Student: The target is a Halobacterial output domain-containing protein, or possibly one domain of it: MSDGPGRSRDATPISVALPEAVAAAKGVDVLSLPPLSTEVDLEALDDLVESSGDELRISFDIRGLRIEVAGDGSVRVE

The starting binder is a nanobody, numbered sequentially along its chain: QVQLVESGGGLVQAGGSLRLSCAASGSIFNILYMGWYRQAPGKQRELVATILSDGIEAYADSVKGRFTISRDNAKNTVYLQMNSLKPEDTAVYYCRHSIRRGGGVYDYWGQGTQVTVSS

Co-folded model of the target and the binder:
Amino acid sequence: MSDGPGRSRDATPISVALPEAVAAAKGVDVLSLPPLSTEVDLEALDDLVESSGDELRISFDIRGLRIEVAGDGSVRVE
Amino acid sequence: QVQLVESGGGLVQAGGSLRLSCAASGSIFNILYMGWYRQAPGKQRELVATILSDGIEAYADSVKGRFTISRDNAKNTVYLQMNSLKPEDTAVYYCRHSIRRGGGVYDYWGQGTQVTVSS
């Protein structure tokens, strides 16, 4: 009996997901990554994603990477 | 206290353009983001475009490539340039500012401006 698939509450905040995605794309430990908060307002991204519908798409460049954030909180690096 | 006043709405033929403006006044600091939402009759209010304080822009898929958000910091004004308008863009467009105050985030909304796109 699983509550998991239909009741998952594990939407990761952008303030967590973005540094992890950037670190993975660069092949480094996230703890060694210079803080992204100096270049992007992570609180604003978290609040915007939390308060917006599924059609939201945010695209920007950071640290030489192109980032796409979707309304469901997913982060993609190109 | 923040007050938002929208302008620029109206009636336009499909394929046409409009530019919306949202002038903000009052205690305008600690802004997280500002932008535009819309609500068509019988539908839920939905995001159209937003711009973060650091300049990052976000768009709904349905308007990407046709609408452009921008800000004039000197005038405390945010704009929405709407090109290639379609009948499905018909809605009341609302300006929103989200601002950090104390330990919370607060939303301020304008009264809305009607955009009507005729086929």
């Amino acid at each position: 009996m699983s509550d998991g698939p239909g009741r998952s509450r594990d939407a990761t905040p952008i303030s967590v997901a973005l540094p992890e995605a950037v670190a993975a794309a660069k092949g480094v430990d996230v703890l060694s990554l210079p803080p992204l908060s100096t270049e992007v307002d992570l609180e604003a991204l978290d609040d915007l994603v939390e308060s917006s519908g599924d059609e939201l798409r945010i695209s920007f460049d950071i640290r030489g990477l192109r980032i796409e954030v979707a309304g469901d909180g997913s982060v993609r690096v190109e | 206290q923040v007050q938002l006043v929208e302008s620029g709405g109206g009636l336009v033929q499909a394929g046409g353009s409009l530019r919306l403006s949202c002038a903000a006044s009052g205690s305008i600091f600690n802004i997280l983001y500002m932008g535009w939402y819309r609500q068509a009759p019988g539908k839920q209010r939905e995001l159209v475009a937003t711009i973060l304080s650091d300049g990052i822009e976000a768009y709904a898929d349905s308007v990407k490539g046709r609408f452009t958000i921008s800000r004039d910091n000197a005038k405390n004004t945010v704009y929405l340039q709407m090109n290639s308008l379609k009948p499905e863009d018909t809605a009341v467009y609302y300006c929103r500012h989200s601002i950090r105050r104390g330990g919370g985030v607060y939303d301020y909304w304008g009264q809305g401006t009607q955009v009507t796109v005729s086929s």

How does it sit?

Tutor: Every structure and binding verdict here comes from computation, with no experiment behind it. Binder L32, Y33, T50 and L52 lie against the target helix carrying A44, L45, D47 and L48. Binder A58, Y59 and D61 run beside the target strand around R57, while in CDR3, R96 hydrogen-bonds to target S51 and R100 forms a salt bridge with target E43.

Student: The first step is Y59A, in CDR2. How well does this binder bind?

Tutor: Probably about as well as before. Both residues hydrogen-bond to target R57 backbone to backbone, which needs no ring. Binder R100 gains a salt bridge to target D41, without evident benefit. The start remains the running best.

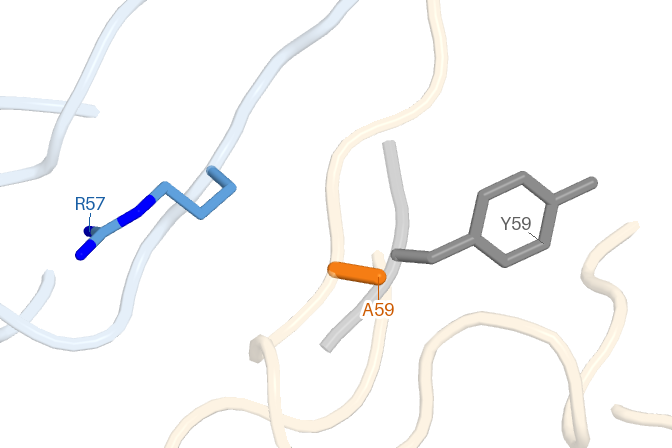
Y59A beside target R57, with the old side chain gray, the new one orange and target residues blue. Dashes in these pictures mark polar contacts in a single prediction; some don't hold up in repeat predictions, and the text doesn't count them.

Student: In which direction does Y59F push binding?

Tutor: Nowhere, by prediction. Removing just the hydroxyl leaves the backbone bond to target R57 intact. Y59 stays.

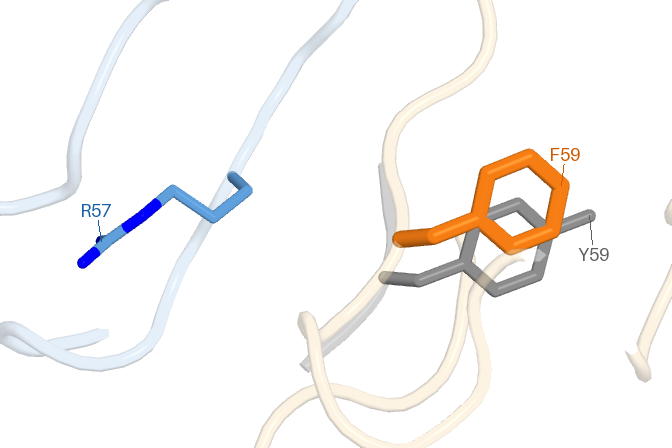
Y59F beside target R57.

Student: What is the expected outcome of L52F, also in CDR2?

Tutor: Likely improved binding. Leucine touches target A44 and L45; phenylalanine also reaches target L48, plausibly covering this nonpolar patch more fully. The pose shifts too: binder Y37 gains a hydrogen bond to target S52, binder L47 meets target L48 and I58, and binder Y59 loses its bond to target R57. F52 is carried forward.

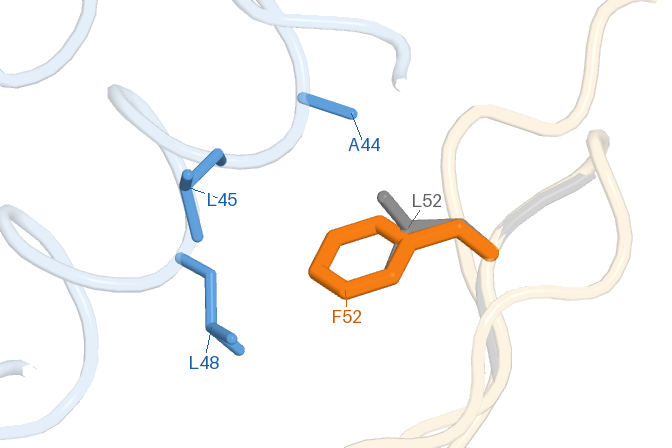
L52F with target A44, L45 and L48, the old binder overlaid on the new pose.

Student: If F52Y were the only difference from the running best, would binding remain the same?

Tutor: No, it is predicted to fall sharply. The variant has no reliable placement, so there are no new contacts to read. Perhaps the hydroxyl cannot be accommodated among target A44, L45 and L48, where the ring sits. F52 stays.

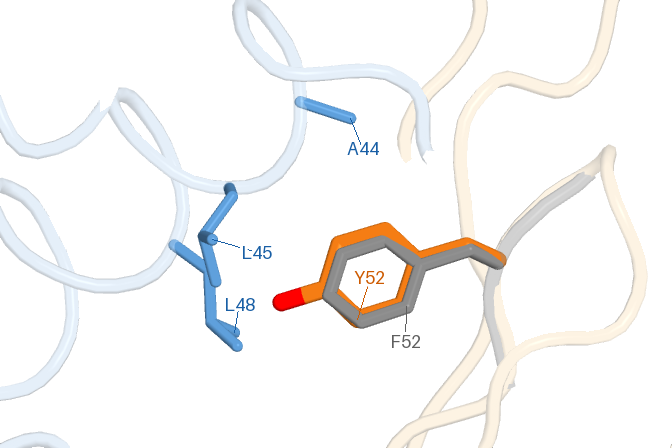
F52Y overlaid on the earlier design's pose, with target A44, L45 and L48.

Student: Does L32R, in CDR1, make a stronger binder or a weaker one?

Tutor: A stronger one, as modelled. Arginine keeps leucine's contact with target A44 and adds a salt bridge to target D47. That charge pairing probably outweighs the costs: binder Y33 loses its hydrogen bond to target S51, and binder D107 comes near the similarly charged target D47. R32 joins the running best.

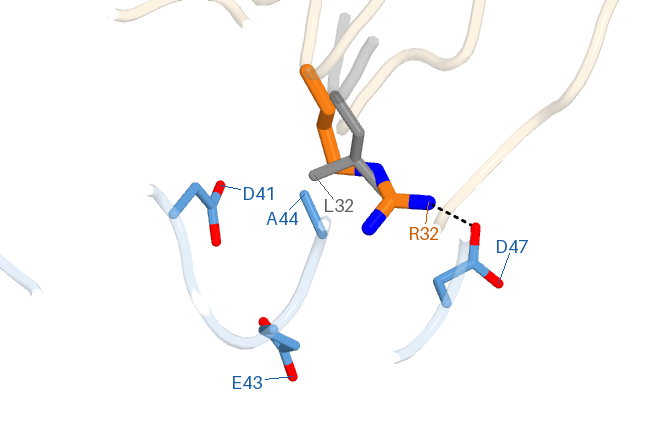
L32R with target D41, E43, A44 and D47.

Student: After Y33F, next door, how well does it bind?

Tutor: Probably better than before. The ring still rests on target A44 and L48, but the hydrogen bond to target D47 goes. Binder D107 also leaves that aspartate's vicinity, which may ease repulsion, though the contacts don't settle the cause. F33 is kept.

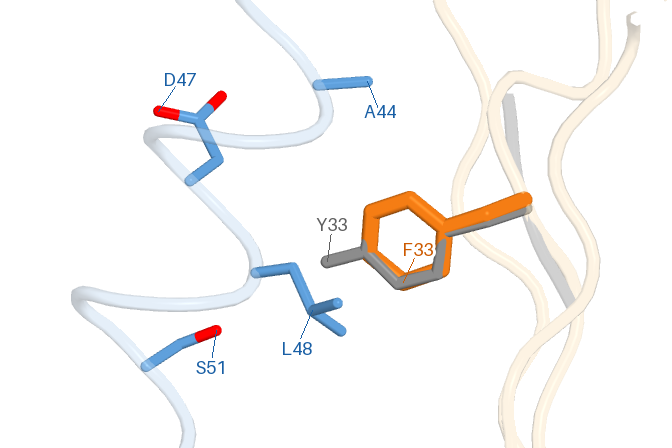
Y33F with target A44, D47, L48 and S51.

Student: Which way does restoring leucine with F52L push binding?

Tutor: Steeply downward, in the prediction. Phenylalanine by now touches target V40, A44, L45 and L48; leucine reaches only L45. Binder Y37, L47 and D54 lose contacts too, suggesting that the ring helps seat its neighbours. F52 stays.

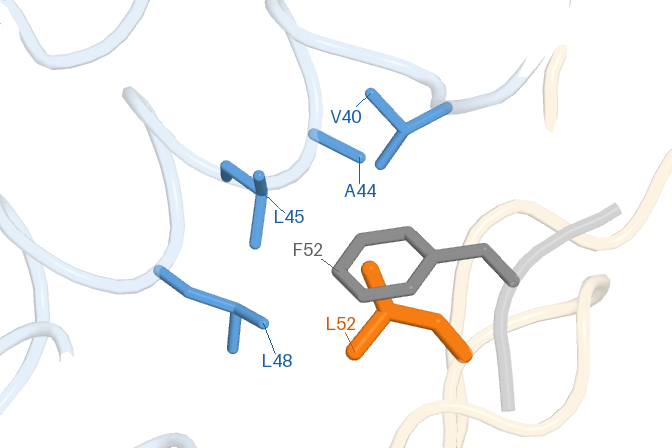
F52L with target V40, A44, L45 and L48.

Student: What should I expect of Y59V against the running best?

Tutor: Likely comparable binding. In the current pose, the binder's backbone here pairs with that of target S59, and valine makes this bond just as tyrosine does. The running best is unchanged.

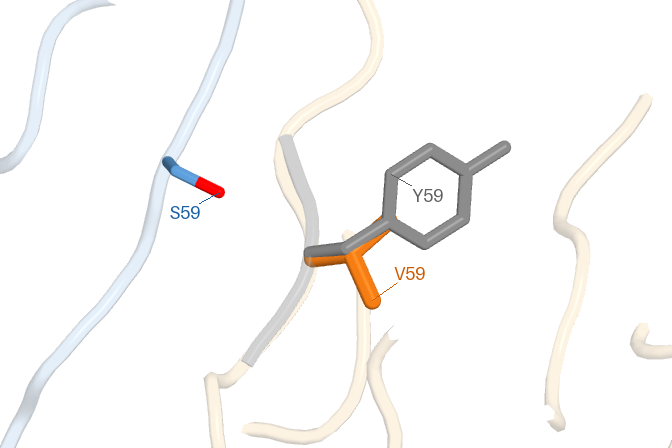
Y59V beside target S59.

Student: With A58W as the only difference, would binding remain the same?

Tutor: No, a large decrease is predicted. The small CDR2 alanine sits against target F60, and with tryptophan no dependable pose emerges. Presumably there is too little room beside the target strand for such bulk. A58 stays.

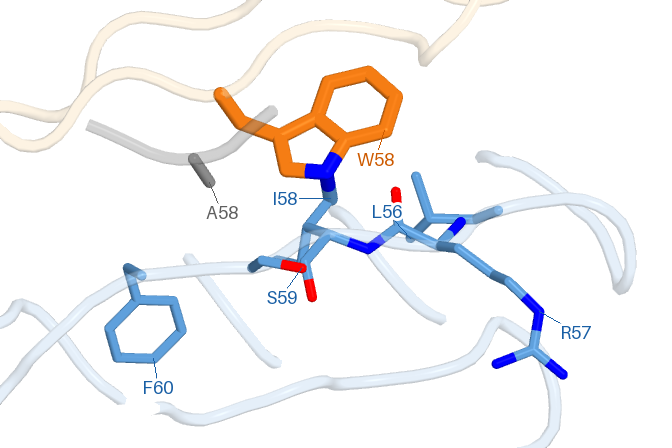
A58W with target L56, R57, I58, S59 and F60.

Student: Is the R96S variant stronger or weaker?

Tutor: Weaker, by prediction. This CDR3 arginine hydrogen-bonds to target S51, whereas serine, probably too short, makes no lasting contact. Binder Y37 also loses its hold on target S52. R96 stays.

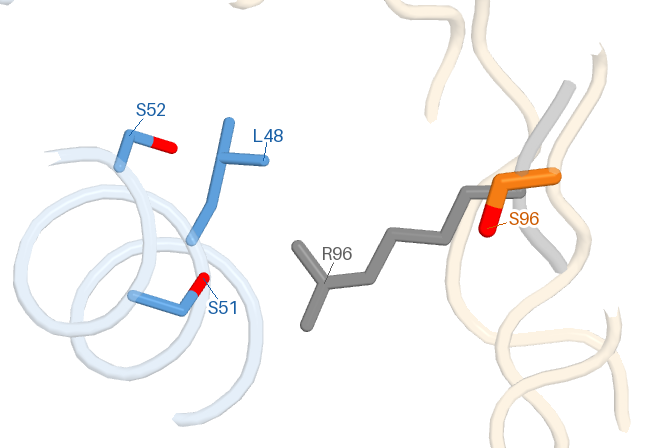
R96S with target L48, S51 and S52.

Student: How well does it bind after D54R, in CDR2?

Tutor: Probably better than before. Aspartate lies against target E39, acid beside acid. Arginine touches target T38 and E39 and hydrogen-bonds to the T38 backbone. No salt bridge appears, but its reach and positive charge plausibly suit this acidic edge. Binder I56 also moves from target V40 to E39. R54 is carried forward.

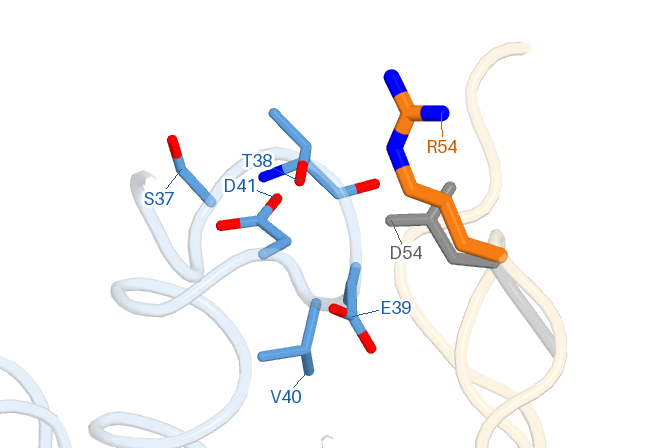
D54R with target S37, T38, E39, V40 and D41.

Student: In which direction does F33Y, restoring the hydroxyl, push binding?

Tutor: Nowhere; predicted binding stays put. Both rings contact target A44 and L48, and this time tyrosine makes no hydrogen bond to target D47. Phenylalanine's earlier advantage therefore seems to depend on context. F33 remains.

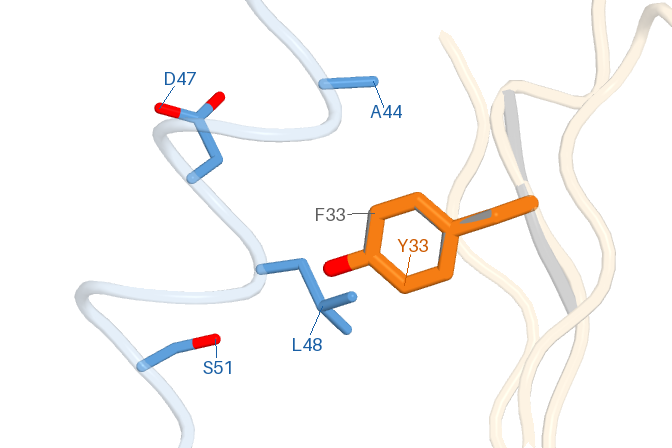
F33Y with target A44, D47, L48 and S51.

Student: What is the expected outcome of Y59H?

Tutor: Likely comparable to the running best. Histidine preserves the backbone bond to target S59. Binder K64 loses its own hydrogen bond to that serine, at no apparent cost. Y59 stays.

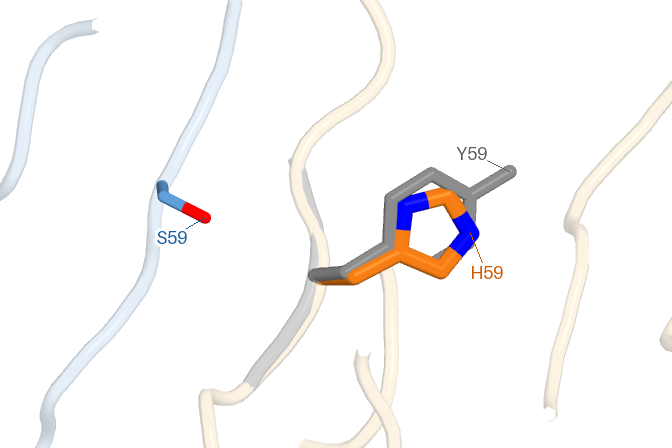
Y59H beside target S59.

Student: And with Y59L alone, would binding remain the same?

Tutor: Yes, it is expected to. Leucine makes the same backbone bond to target S59, again suggesting that the side chain matters little. The mutation is not adopted.

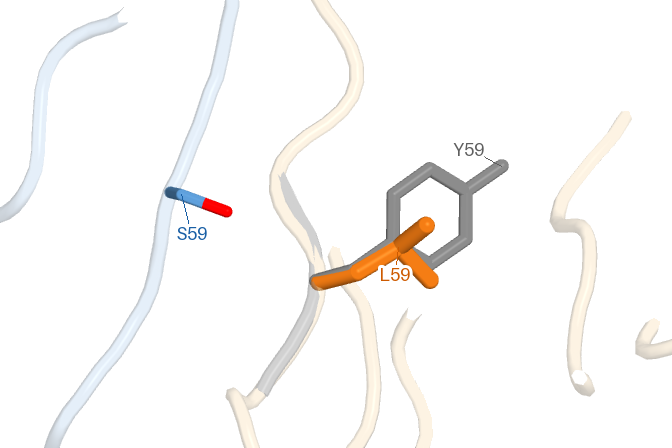
Y59L beside target S59.

Student: Which better describes F52W, stronger or weaker?

Tutor: Weaker, as computed. Tryptophan touches the same target residues as phenylalanine, V40, A44, L45 and L48, so the contacts don't explain the drop. The larger ring may simply fit less comfortably. F52 stays.

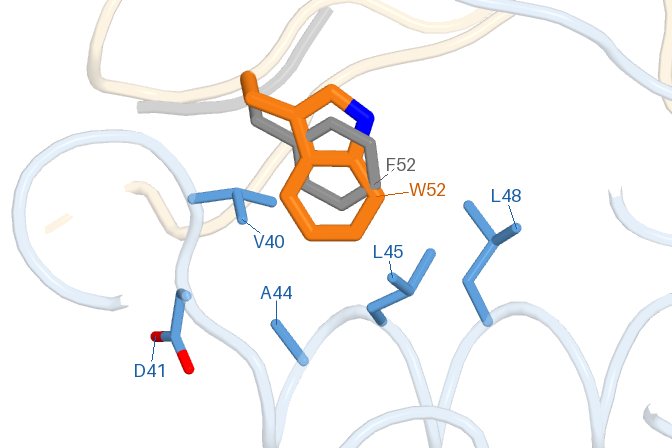
F52W with target V40, D41, A44, L45 and L48.

Student: After F33V, how well does it bind?

Tutor: Probably less well than before. Valine only grazes target A44 and misses target L48. Binder R32, Y37 and T50 each lose a contact as well, so the ring may support the surrounding interface. F33 stays.

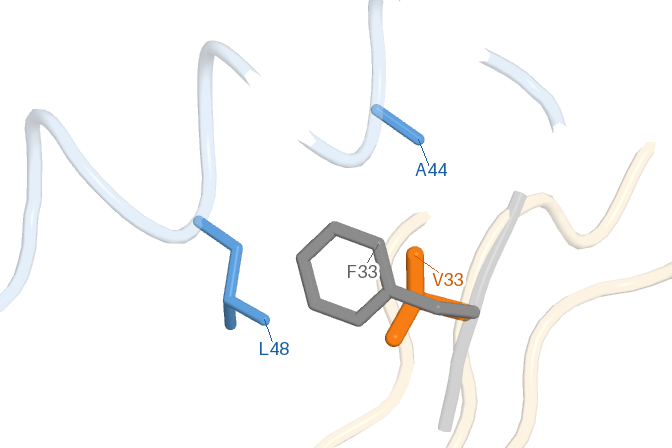
F33V with target A44 and L48.

Student: Which design is best overall?

Tutor: The one combining L32R, Y33F, L52F and D54R. It has a confidently modelled interface and is predicted to bind far better than the start: QVQLVESGGGLVQAGGSLRLSCAASGSIFNIRFMGWYRQAPGKQRELVATIFSRGIEAYADSVKGRFTISRDNAKNTVYLQMNSLKPEDTAVYYCRHSIRRGGGVYDYWGQGTQVTVSS

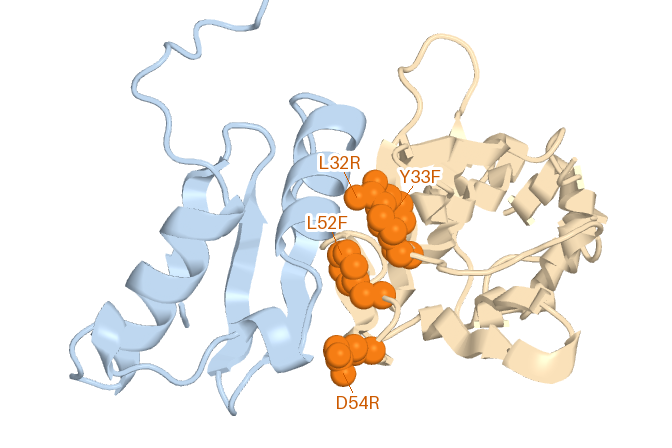
The whole final complex, with the target pale blue, the binder pale orange and side chains that differ from the start as orange spheres.

Student: So what does this target want from a binder?

Tutor: The predictions favor aromatic rings on the nonpolar patch around target A44 and L48. Binder position 52 prefers phenylalanine to leucine, tyrosine or tryptophan, while 33 accepts phenylalanine or tyrosine. Around that core they favor arginines: binder R32 for target D47, R54 for target T38 and E39, and R96 for target S51. Along the target strand, binder 58 does well as a small alanine, and 59, bonding through its backbone, tolerates every replacement tried. They argue against great bulk at binder 58, a hydroxyl on the ring at 52, short side chains at 33 or 96, and an acid at 54.